The starting design was an 85-residue minibinder modelled against a Rieske domain-containing protein from Alphaproteobacteria. Its first strand paired with a strand of the target, while its later strands lay across a target helix.

Target sequence: MIADNDIALWRGEDGQIRAWENRCPHRGMRLSYGIVRGNTLTCLYHGWSYDGAGACAGIPAHPDLTPPKTIRAKAYRAADSGGFIWVANPGETTAAPSIDGDWVPNRSVHIDQAPASLNELADGMGAGLMSKITDHAAIVRVPGVEGEILLAFLDMKEHGAMIHTSVPASASEDAAIAVSKLSTRLRQVFKASSAA

Starting binder sequence: QWHPYMLRFFEVSDAGVDMTAAPDGTIYVNLEKDDGSIVAFIIRQNEDGELVIALDSDDPDDRELAERFVEEYRDEFQRYFDEQQ

Backbone model:
Amino acid sequence: MIADNDIALWRGEDGQIRAWENRCPHRGMRLSYGIVRGNTLTCLYHGWSYDGAGACAGIPAHPDLTPPKTIRAKAYRAADSGGFIWVANPGETTAAPSIDGDWVPNRSVHIDQAPASLNELADGMGAGLMSKITDHAAIVRVPGVEGEILLAFLDMKEHGAMIHTSVPASASEDAAIAVSKLSTRLRQVFKASSAA
Amino acid sequence: QWHPYMLRFFEVSDAGVDMTAAPDGTIYVNLEKDDGSIVAFIIRQNEDGELVIALDSDDPDDRELAERFVEEYRDEFQRYFDEQQ
Repeated sequence: MIADNDIALWRGEDGQIRAWENRCPHRGMRLSYGIVRGNTLTCLYHGWSYDGAGACAGIPAHPDLTPPKTIRAKAYRAADSGGFIWVANPGETTAAPSIDGDWVPNRSVHIDQAPASLNELADGMGAGLMSKITDHAAIVRVPGVEGEILLAFLDMKEHGAMIHTSVPASASEDAAIAVSKLSTRLRQVFKASSAA
Repeated sequence: QWHPYMLRFFEVSDAGVDMTAAPDGTIYVNLEKDDGSIVAFIIRQNEDGELVIALDSDDPDDRELAERFVEEYRDEFQRYFDEQQ
């Protein structure tokens, strides 16, 4: 499943987000180490290149060869919303979450212990849930912090979680700093023991 | 099912320093003090190309800590902002 797989996440000059299995089809090198130029990602190991759809576009050792169409990076559906990138499980047919408002990304931090739920994460932040988006994302408010916060997490099981925050595009500098501080405090909260 | 990610930022997390870069080039810095409290600030570049700090605290000791942190890594921060142009 995607939650157990490493993802190469990148954006080309066309503005399109791509989420690929983080493994080059040639020899399995991590594609996240590659070089993005225009709408092409080039693997560092042997220089094999892949176009925006994931198809192999070039093989440097055989420059006059048209690469077989079967050589391609494994792509997942991906979409921008709320300043986050949403990546679908294989076979998912529903649309990505659509989050109302104009949001800009603030921070993304790793915590050692995955929260058991969105409610537990919000409690650890001292936040009140205003609107639930998914089981892993909500709009929240924190007493003393101006404005709404878009909060999400990626559950990584035994590897903890990634916590993502976005703020409204209209947020003041002071609000953005305050939200940044809350993310660092979450690292403290979920470091020492279970979040009960 | 859909899973949330964020496109990779510049990130440092080590020994009481927690720092990331926002898409607009602003650097968020969070310094953990020995008592567990956090000094939170941003670094940005003014019109003259100088590094400036906006801090969430009125405490002069917190400002001094933030300023010493930026001065210690001034060349690295200056290079970062120069490359954003």

On the binder's first strand, Trp2 nestled among target residues including Trp86, Ala88 and Pro97, and His3 and Tyr5 made backbone hydrogen bonds to the target's Val87 and Ile85. The target helix presented the acidic Glu173 and Asp174 at one end, followed by Ile177, Ser180, Lys181, Thr184, Arg187 and Gln188. All structures and binding effects described here were computed rather than measured. Each mutant was compared with its parent sequence, the best design at that point.

The first substitution was A40S, in the binder's fifth strand, and predicted binding worsened sharply. Ala40 had rested against the target's Lys181, whereas the mutant could not be placed on the target with confidence. A hydroxyl may be costly to bury against the hydrocarbon stem of a lysine, although there were no reliable contacts to confirm this. Alanine was retained.

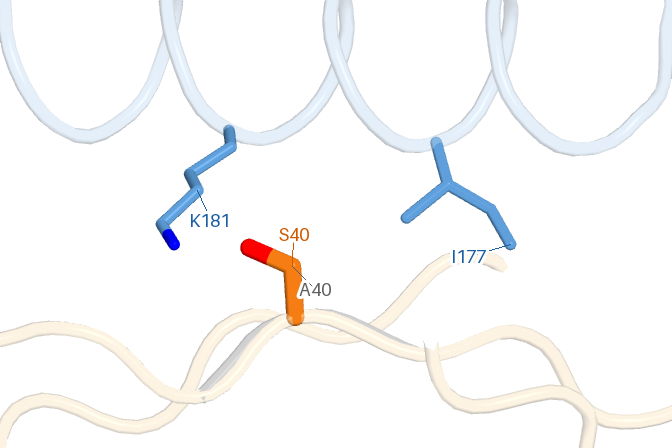
A40S overlaid on the parent's pose, with the old side chain in gray, the new one in orange, and target residues Ile177 and Lys181 in blue. Dashes in these pictures mark polar contacts in a single prediction; only those that persist from model to model count as bonds in the text.

In the calculations, D18E in the third strand appeared to compromise binding. Asp18 had formed salt bridges with the target's Arg107 and Arg187 and a hydrogen bond with its Thr184. Glutamate preserved these but leaned on Arg187 instead of Thr184, and the binder's Asn30 gained a hydrogen bond to the target's Arg107. The contacts did not readily explain the loss; perhaps the extra methylene fitted less comfortably. The parent sequence stood.

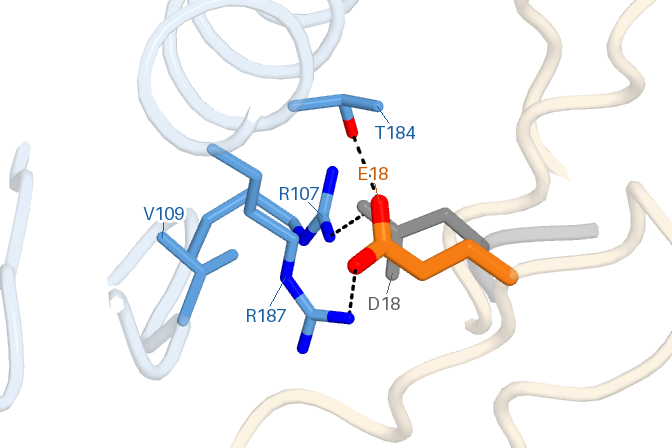
D18E with target residues Arg107, Val109, Thr184 and Arg187.

With I42R, in the fifth strand, the predicted affinity of the binder for the target fell steeply. Ile42 had lain against the target's Glu173 and Ile177, and no dependable binding arrangement emerged for the mutant. Although acidic partners were nearby, a long, charged arginine was probably a poor replacement for a compact hydrophobic group beside Ile177. The substitution was dropped.

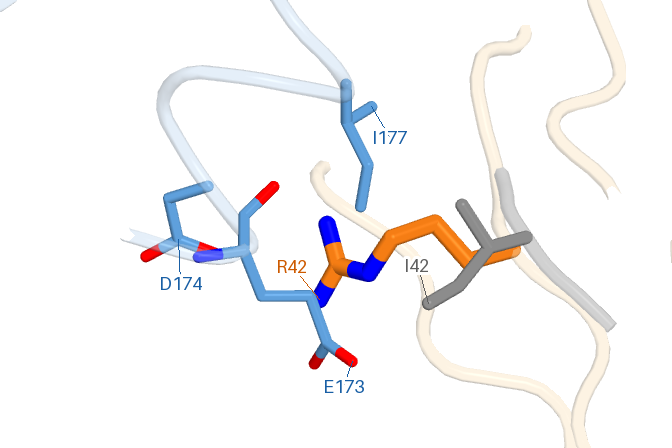
I42R overlaid on the parent's pose, with target residues Glu173, Asp174 and Ile177.

With N30S introduced into the fourth strand, the modelled affinity held roughly steady. Asn30 had hydrogen-bonded to the target's Ser180 while touching its Thr184. Serine stayed in contact with Thr184 and moved the hydrogen bond there, so one neutral polar interaction seemed to stand in for another. The parent sequence kept its asparagine.

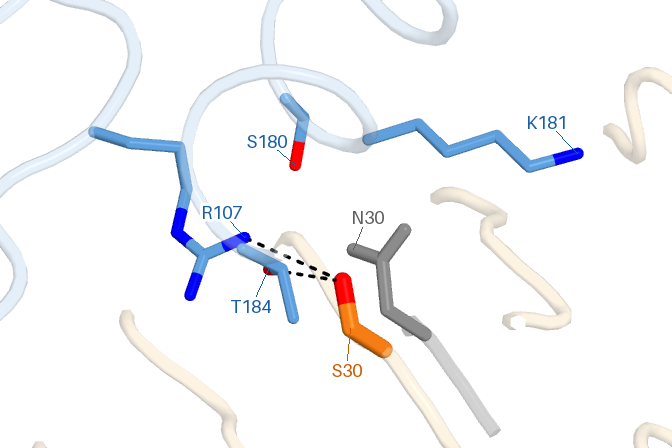
N30S with target residues Arg107, Ser180, Lys181 and Thr184.

Compared with the parent sequence, the mutant carrying I42L and A54L, in the fifth and sixth strands, ranked lower for predicted binding. Both original residues had touched the target's Glu173. Leu42 retained only the contact with the target's Ile177, and Leu54 found no lasting partner. Farther away, the binder's Thr20 and Pro23 gained contacts, while its Ser13 and Asp18 lost hydrogen bonds to the helix. The leucines may have altered how the binder sat, but neither could be blamed individually, and neither was kept.

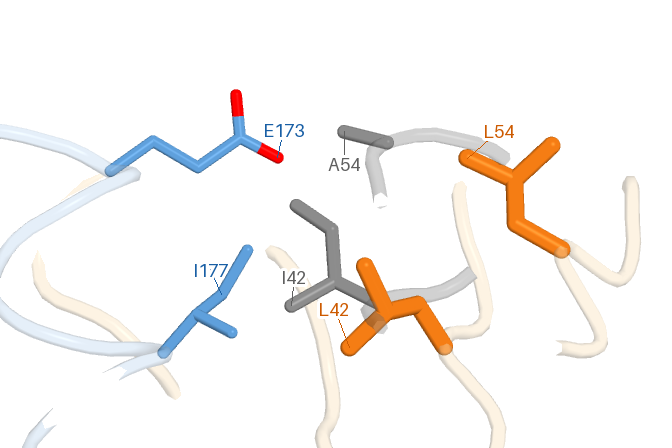
I42L and A54L with target residues Glu173 and Ile177.

If Q1M was made at the amino terminus, the binder was expected to bind less well. Methionine kept the backbone hydrogen bonds that glutamine had made to the target's Asn89 and Glu92, and also reached its His136. However, the binder's Ser13 and Asp18 lost their hydrogen bonds to the target's Arg187 and Thr184, respectively. These distant losses may have outweighed the local gain, and Gln1 remained.

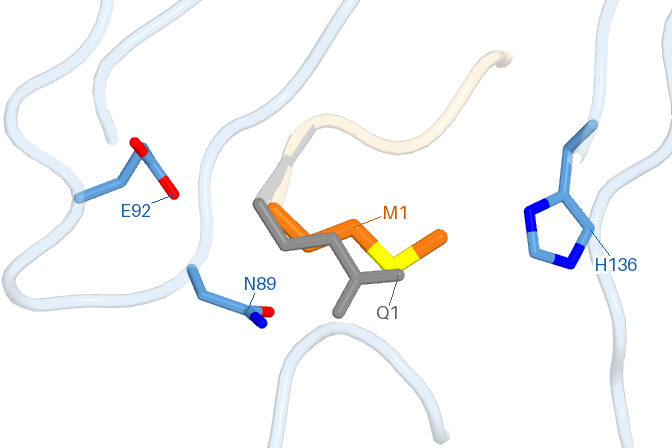
Q1M with target residues Asn89, Glu92 and His136.

For A54R, in the sixth strand, the computed consequence was improved binding. Ala54 had simply touched the target's Glu173, whereas arginine formed salt bridges with Glu173 and Asp174 and lay along Ile177 of the same helix. Leucine had found no steady contact from this position, which suggested that reach combined with positive charge, more than bulk, suited this acidic patch. The mutant became the parent sequence.

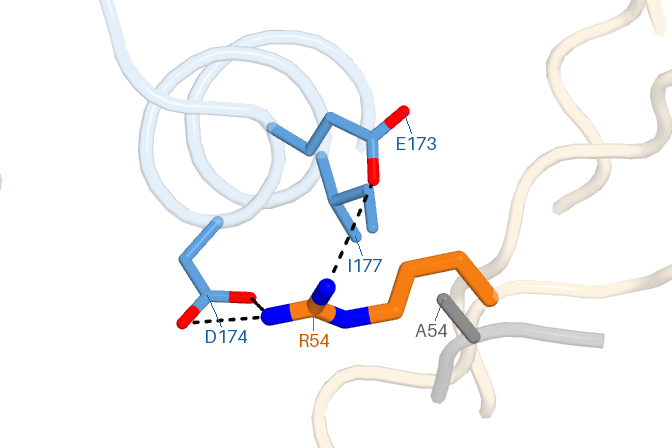
A54R with target residues Glu173, Asp174 and Ile177.

According to the predictions, D56S, in the loop after the sixth strand, appeared to boost binding. Asp56 had originally formed a salt bridge with the target's Lys181, but in the new parent it only touched the target's Ile177. Serine instead contacted the target's Asp174, and the binder's Arg54 lost its contact with Ile177. Removing an unpaired carboxylate near the acidic end of the helix plausibly relieved repulsion. D56S was carried forward with A54R.

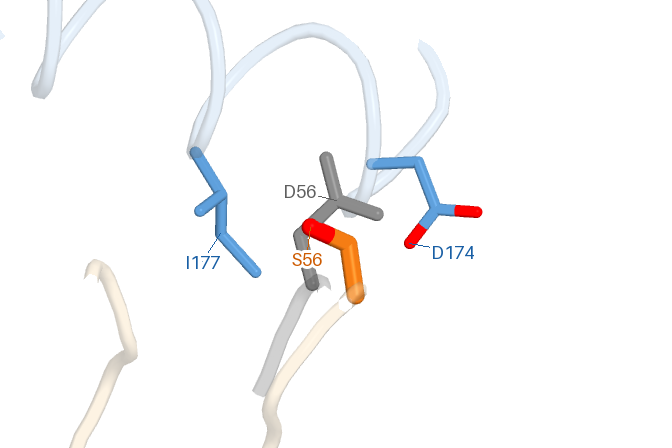
D56S with target residues Asp174 and Ile177.

With Y5F in the first strand and E11I in the second, the computed affinity rose. In the parent, Tyr5 had contacted the target's Leu9, Val87 and Leu154; phenylalanine kept these and extended to Ile2, Asp4, Ile7 and Ile85. Glu11 had formed a salt bridge with the target's Arg187 and a hydrogen bond to the backbone of its His110, both of which isoleucine traded for contact with the target's Ser108. The binder's Arg8 also gained a salt bridge to the target's Asp4. Fuller burial of the ring was a plausible benefit, but this mutant could not separate the substitutions. Both entered the parent sequence.

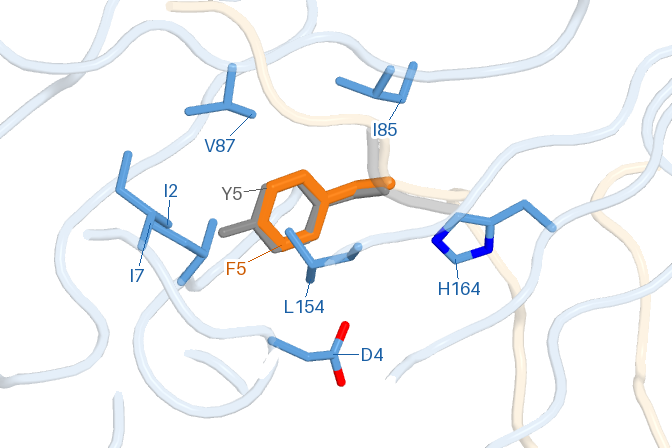
Y5F with target residues Ile2, Asp4, Ile7, Ile85, Val87, Leu154 and His164.

Once W2V was introduced into the first strand, the predicted affinity dropped markedly. Trp2 had spanned a broad target pocket and hydrogen-bonded to its Thr94 and Ala95. Valine still touched the target's Trp86, Val87 and Ala88, along with Thr94, but lost those hydrogen bonds and no longer reached Arg77, Ala78, Glu92 or the stretch from Ala95 to Pro97. A small branched side chain apparently could not fill the space of an indole. Tryptophan stayed.

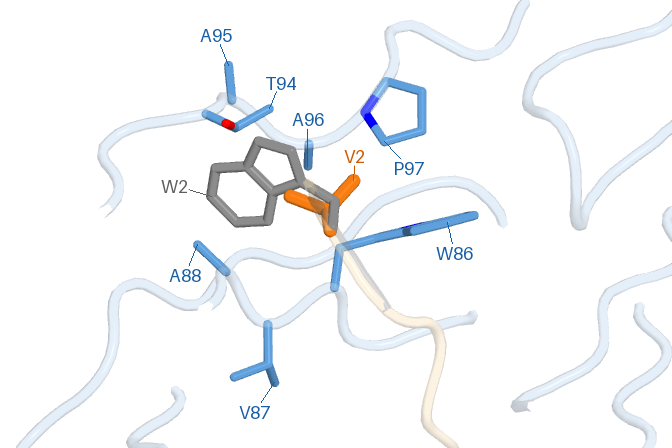
W2V with target residues Trp86, Val87, Ala88 and Thr94 through Pro97.

Set against the parent sequence, the mutant combining Q1H and D18E ranked far lower for modelled binding. Histidine preserved the terminal backbone hydrogen bonds. Glu18 kept the salt bridge to the target's Arg187 but lost the one to Arg107, as well as the hydrogen bond to Thr184. Since D18E had been unfavorable alone in an earlier parent, it probably contributed here, although a cost from histidine could not be excluded. Both were discarded.

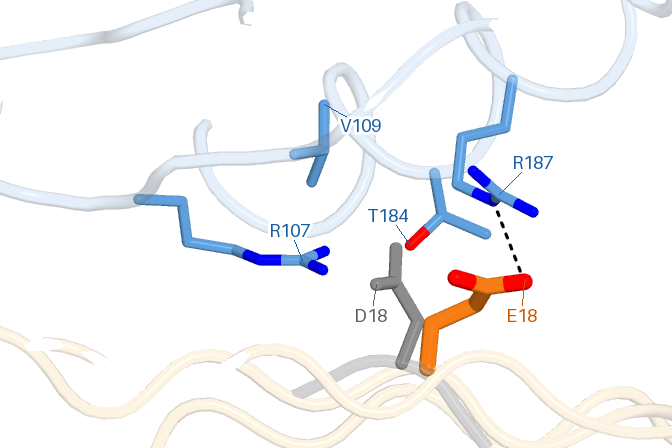
D18E with target residues Arg107, Val109, Thr184 and Arg187.

When E32G was made in the fourth strand, the binder was predicted to bind much worse. Glu32 had lain against the target's Gln188 and hydrogen-bonded to it. Glycine made no persistent contact, and the backbone of the binder's Gly36 also lost its hydrogen bond to Gln188. Besides releasing this end of the helix, the flexible glycine may have loosened the strand. The parent sequence was unchanged.

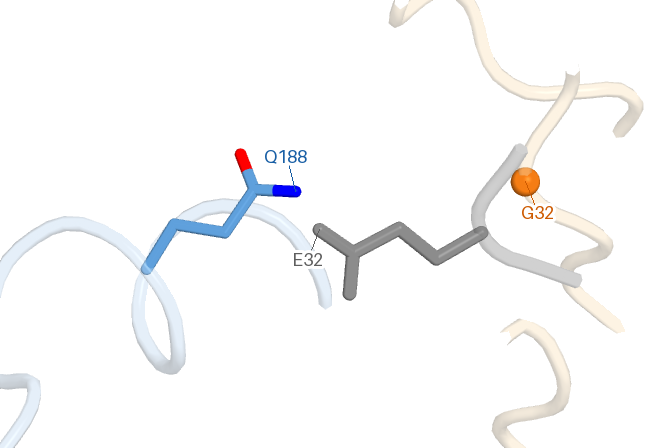
E32G with target residue Gln188.

In the case of F5A, in the first strand, computed binding worsened greatly. Alanine maintained the backbone pairing with the target's Ile85 but gave up all of the ring's packing, including that with the target's Ile7, Leu9, Val87 and Leu154. The salt bridge from the binder's Arg8 to the target's Asp4 also disappeared. Strand pairing seemed unable to compensate for a vacated hydrophobic pocket, and Phe5 was retained.

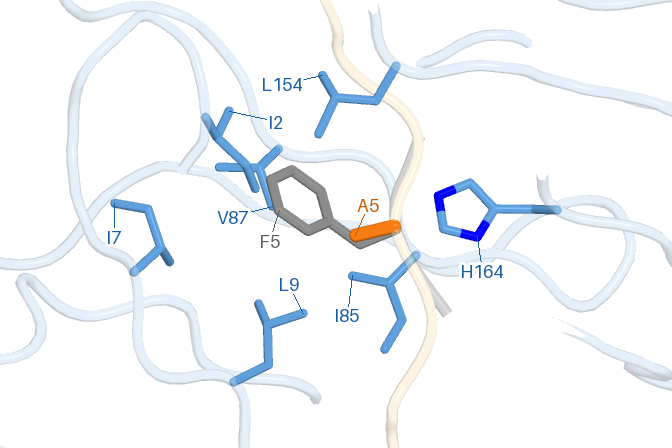
F5A with target residues Ile2, Ile7, Leu9, Ile85, Val87, Leu154 and His164.

As modelled, M6D, in the loop following the first strand, appeared to compromise binding severely. Met6 had fitted among the target's Pro105, Arg107, Ser108 and His164. Aspartate offered only a hydrogen bond to Ser108, with no salt bridge to Arg107, and the binder's neighboring Phe5 lost contact with the target's Ile2 and Ile85. The site probably favored a flexible nonpolar chain over a short carboxylate that is costly to strip of water. Methionine was kept.

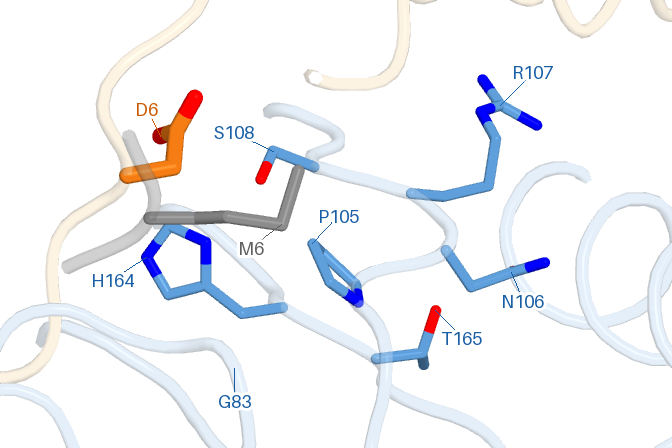
M6D with target residues including Pro105, Arg107, Ser108 and His164.

With N30D, in the fourth strand, the expected affinity fell a long way. In this parent, Asn30 had hydrogen-bonded to the target's Ser180 and Thr184; the mutant yielded no trustworthy model of the complex. Aspartate is close to asparagine in size, but its side chain is charged and cannot donate a hydrogen bond. Because serine had been tolerated earlier, the position seemed to call for a neutral group or a donor. The substitution was not adopted.

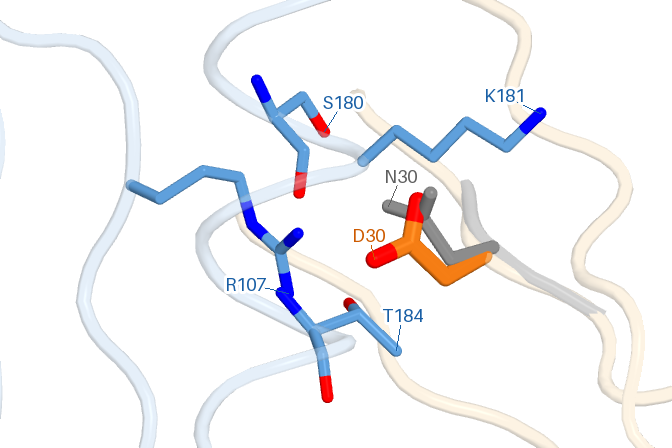
N30D overlaid on the parent's pose, with target residues Arg107, Ser180, Lys181 and Thr184.

With F5Y introduced, restoring the original tyrosine while leaving the binder's Ile11 in place, the predicted affinity fell substantially. The ring kept most of its hydrophobic neighbors and its backbone pairing, but exchanged packing against the target's Asp4 and Ile85 for contact with its Asn5. The binder's Arg8 again lost its salt bridge. This reversal isolated the advantage of Phe5 in this background, probably because a hydroxyl sat awkwardly in the largely nonpolar pocket. Phenylalanine remained.

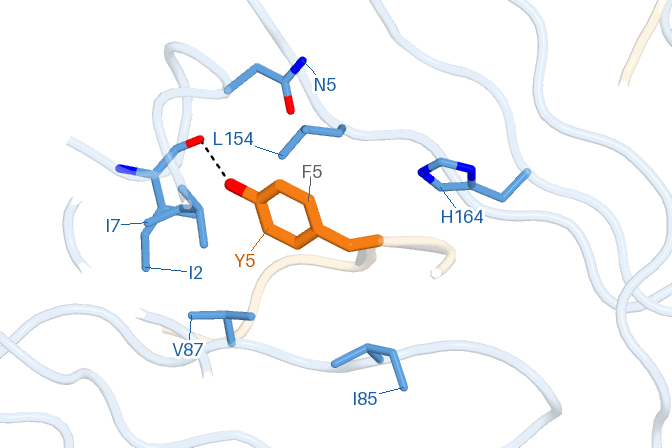
F5Y with target residues Ile2, Asn5, Ile7, Ile85, Val87, Leu154 and His164.

The best design overall therefore carried Y5F, E11I, A54R and D56S. It ranked far above the starting design for predicted binding, and its interface was modelled with confidence.

Final binder sequence: QWHPFMLRFFIVSDAGVDMTAAPDGTIYVNLEKDDGSIVAFIIRQNEDGELVIRLSSDDPDDRELAERFVEEYRDEFQRYFDEQQ

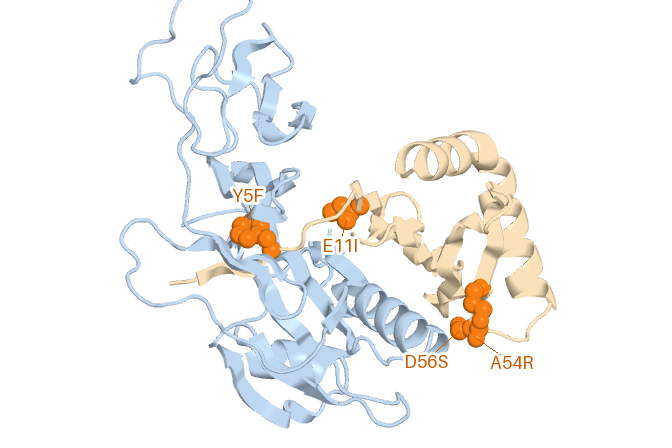
The final complex, with the target in pale blue, the binder in pale orange, and the side chains changed by Y5F, E11I, A54R and D56S as orange spheres.

Taken together, the predictions favored a binder that paired its first strand with the target and filled the adjacent pockets with large hydrophobic side chains: tryptophan at position 2, phenylalanine at 5 and methionine at 6. Along the target helix, they favored a short acidic side chain at binder position 18, a neutral hydrogen-bonding one at 30, glutamate at 32, and nonpolar alanine and isoleucine at 40 and 42. Opposite the target's Glu173 and Asp174, they preferred arginine at 54 and an uncharged serine at 56. The separate value of the binder's Ile11 remained unknown. The changes to avoid, by the same predictions, were shrinking the aromatic anchors, adding a hydroxyl at 5 or 40, introducing an acid at 6 or 30 or arginine at 42, lengthening Asp18, and removing the side chain at 32.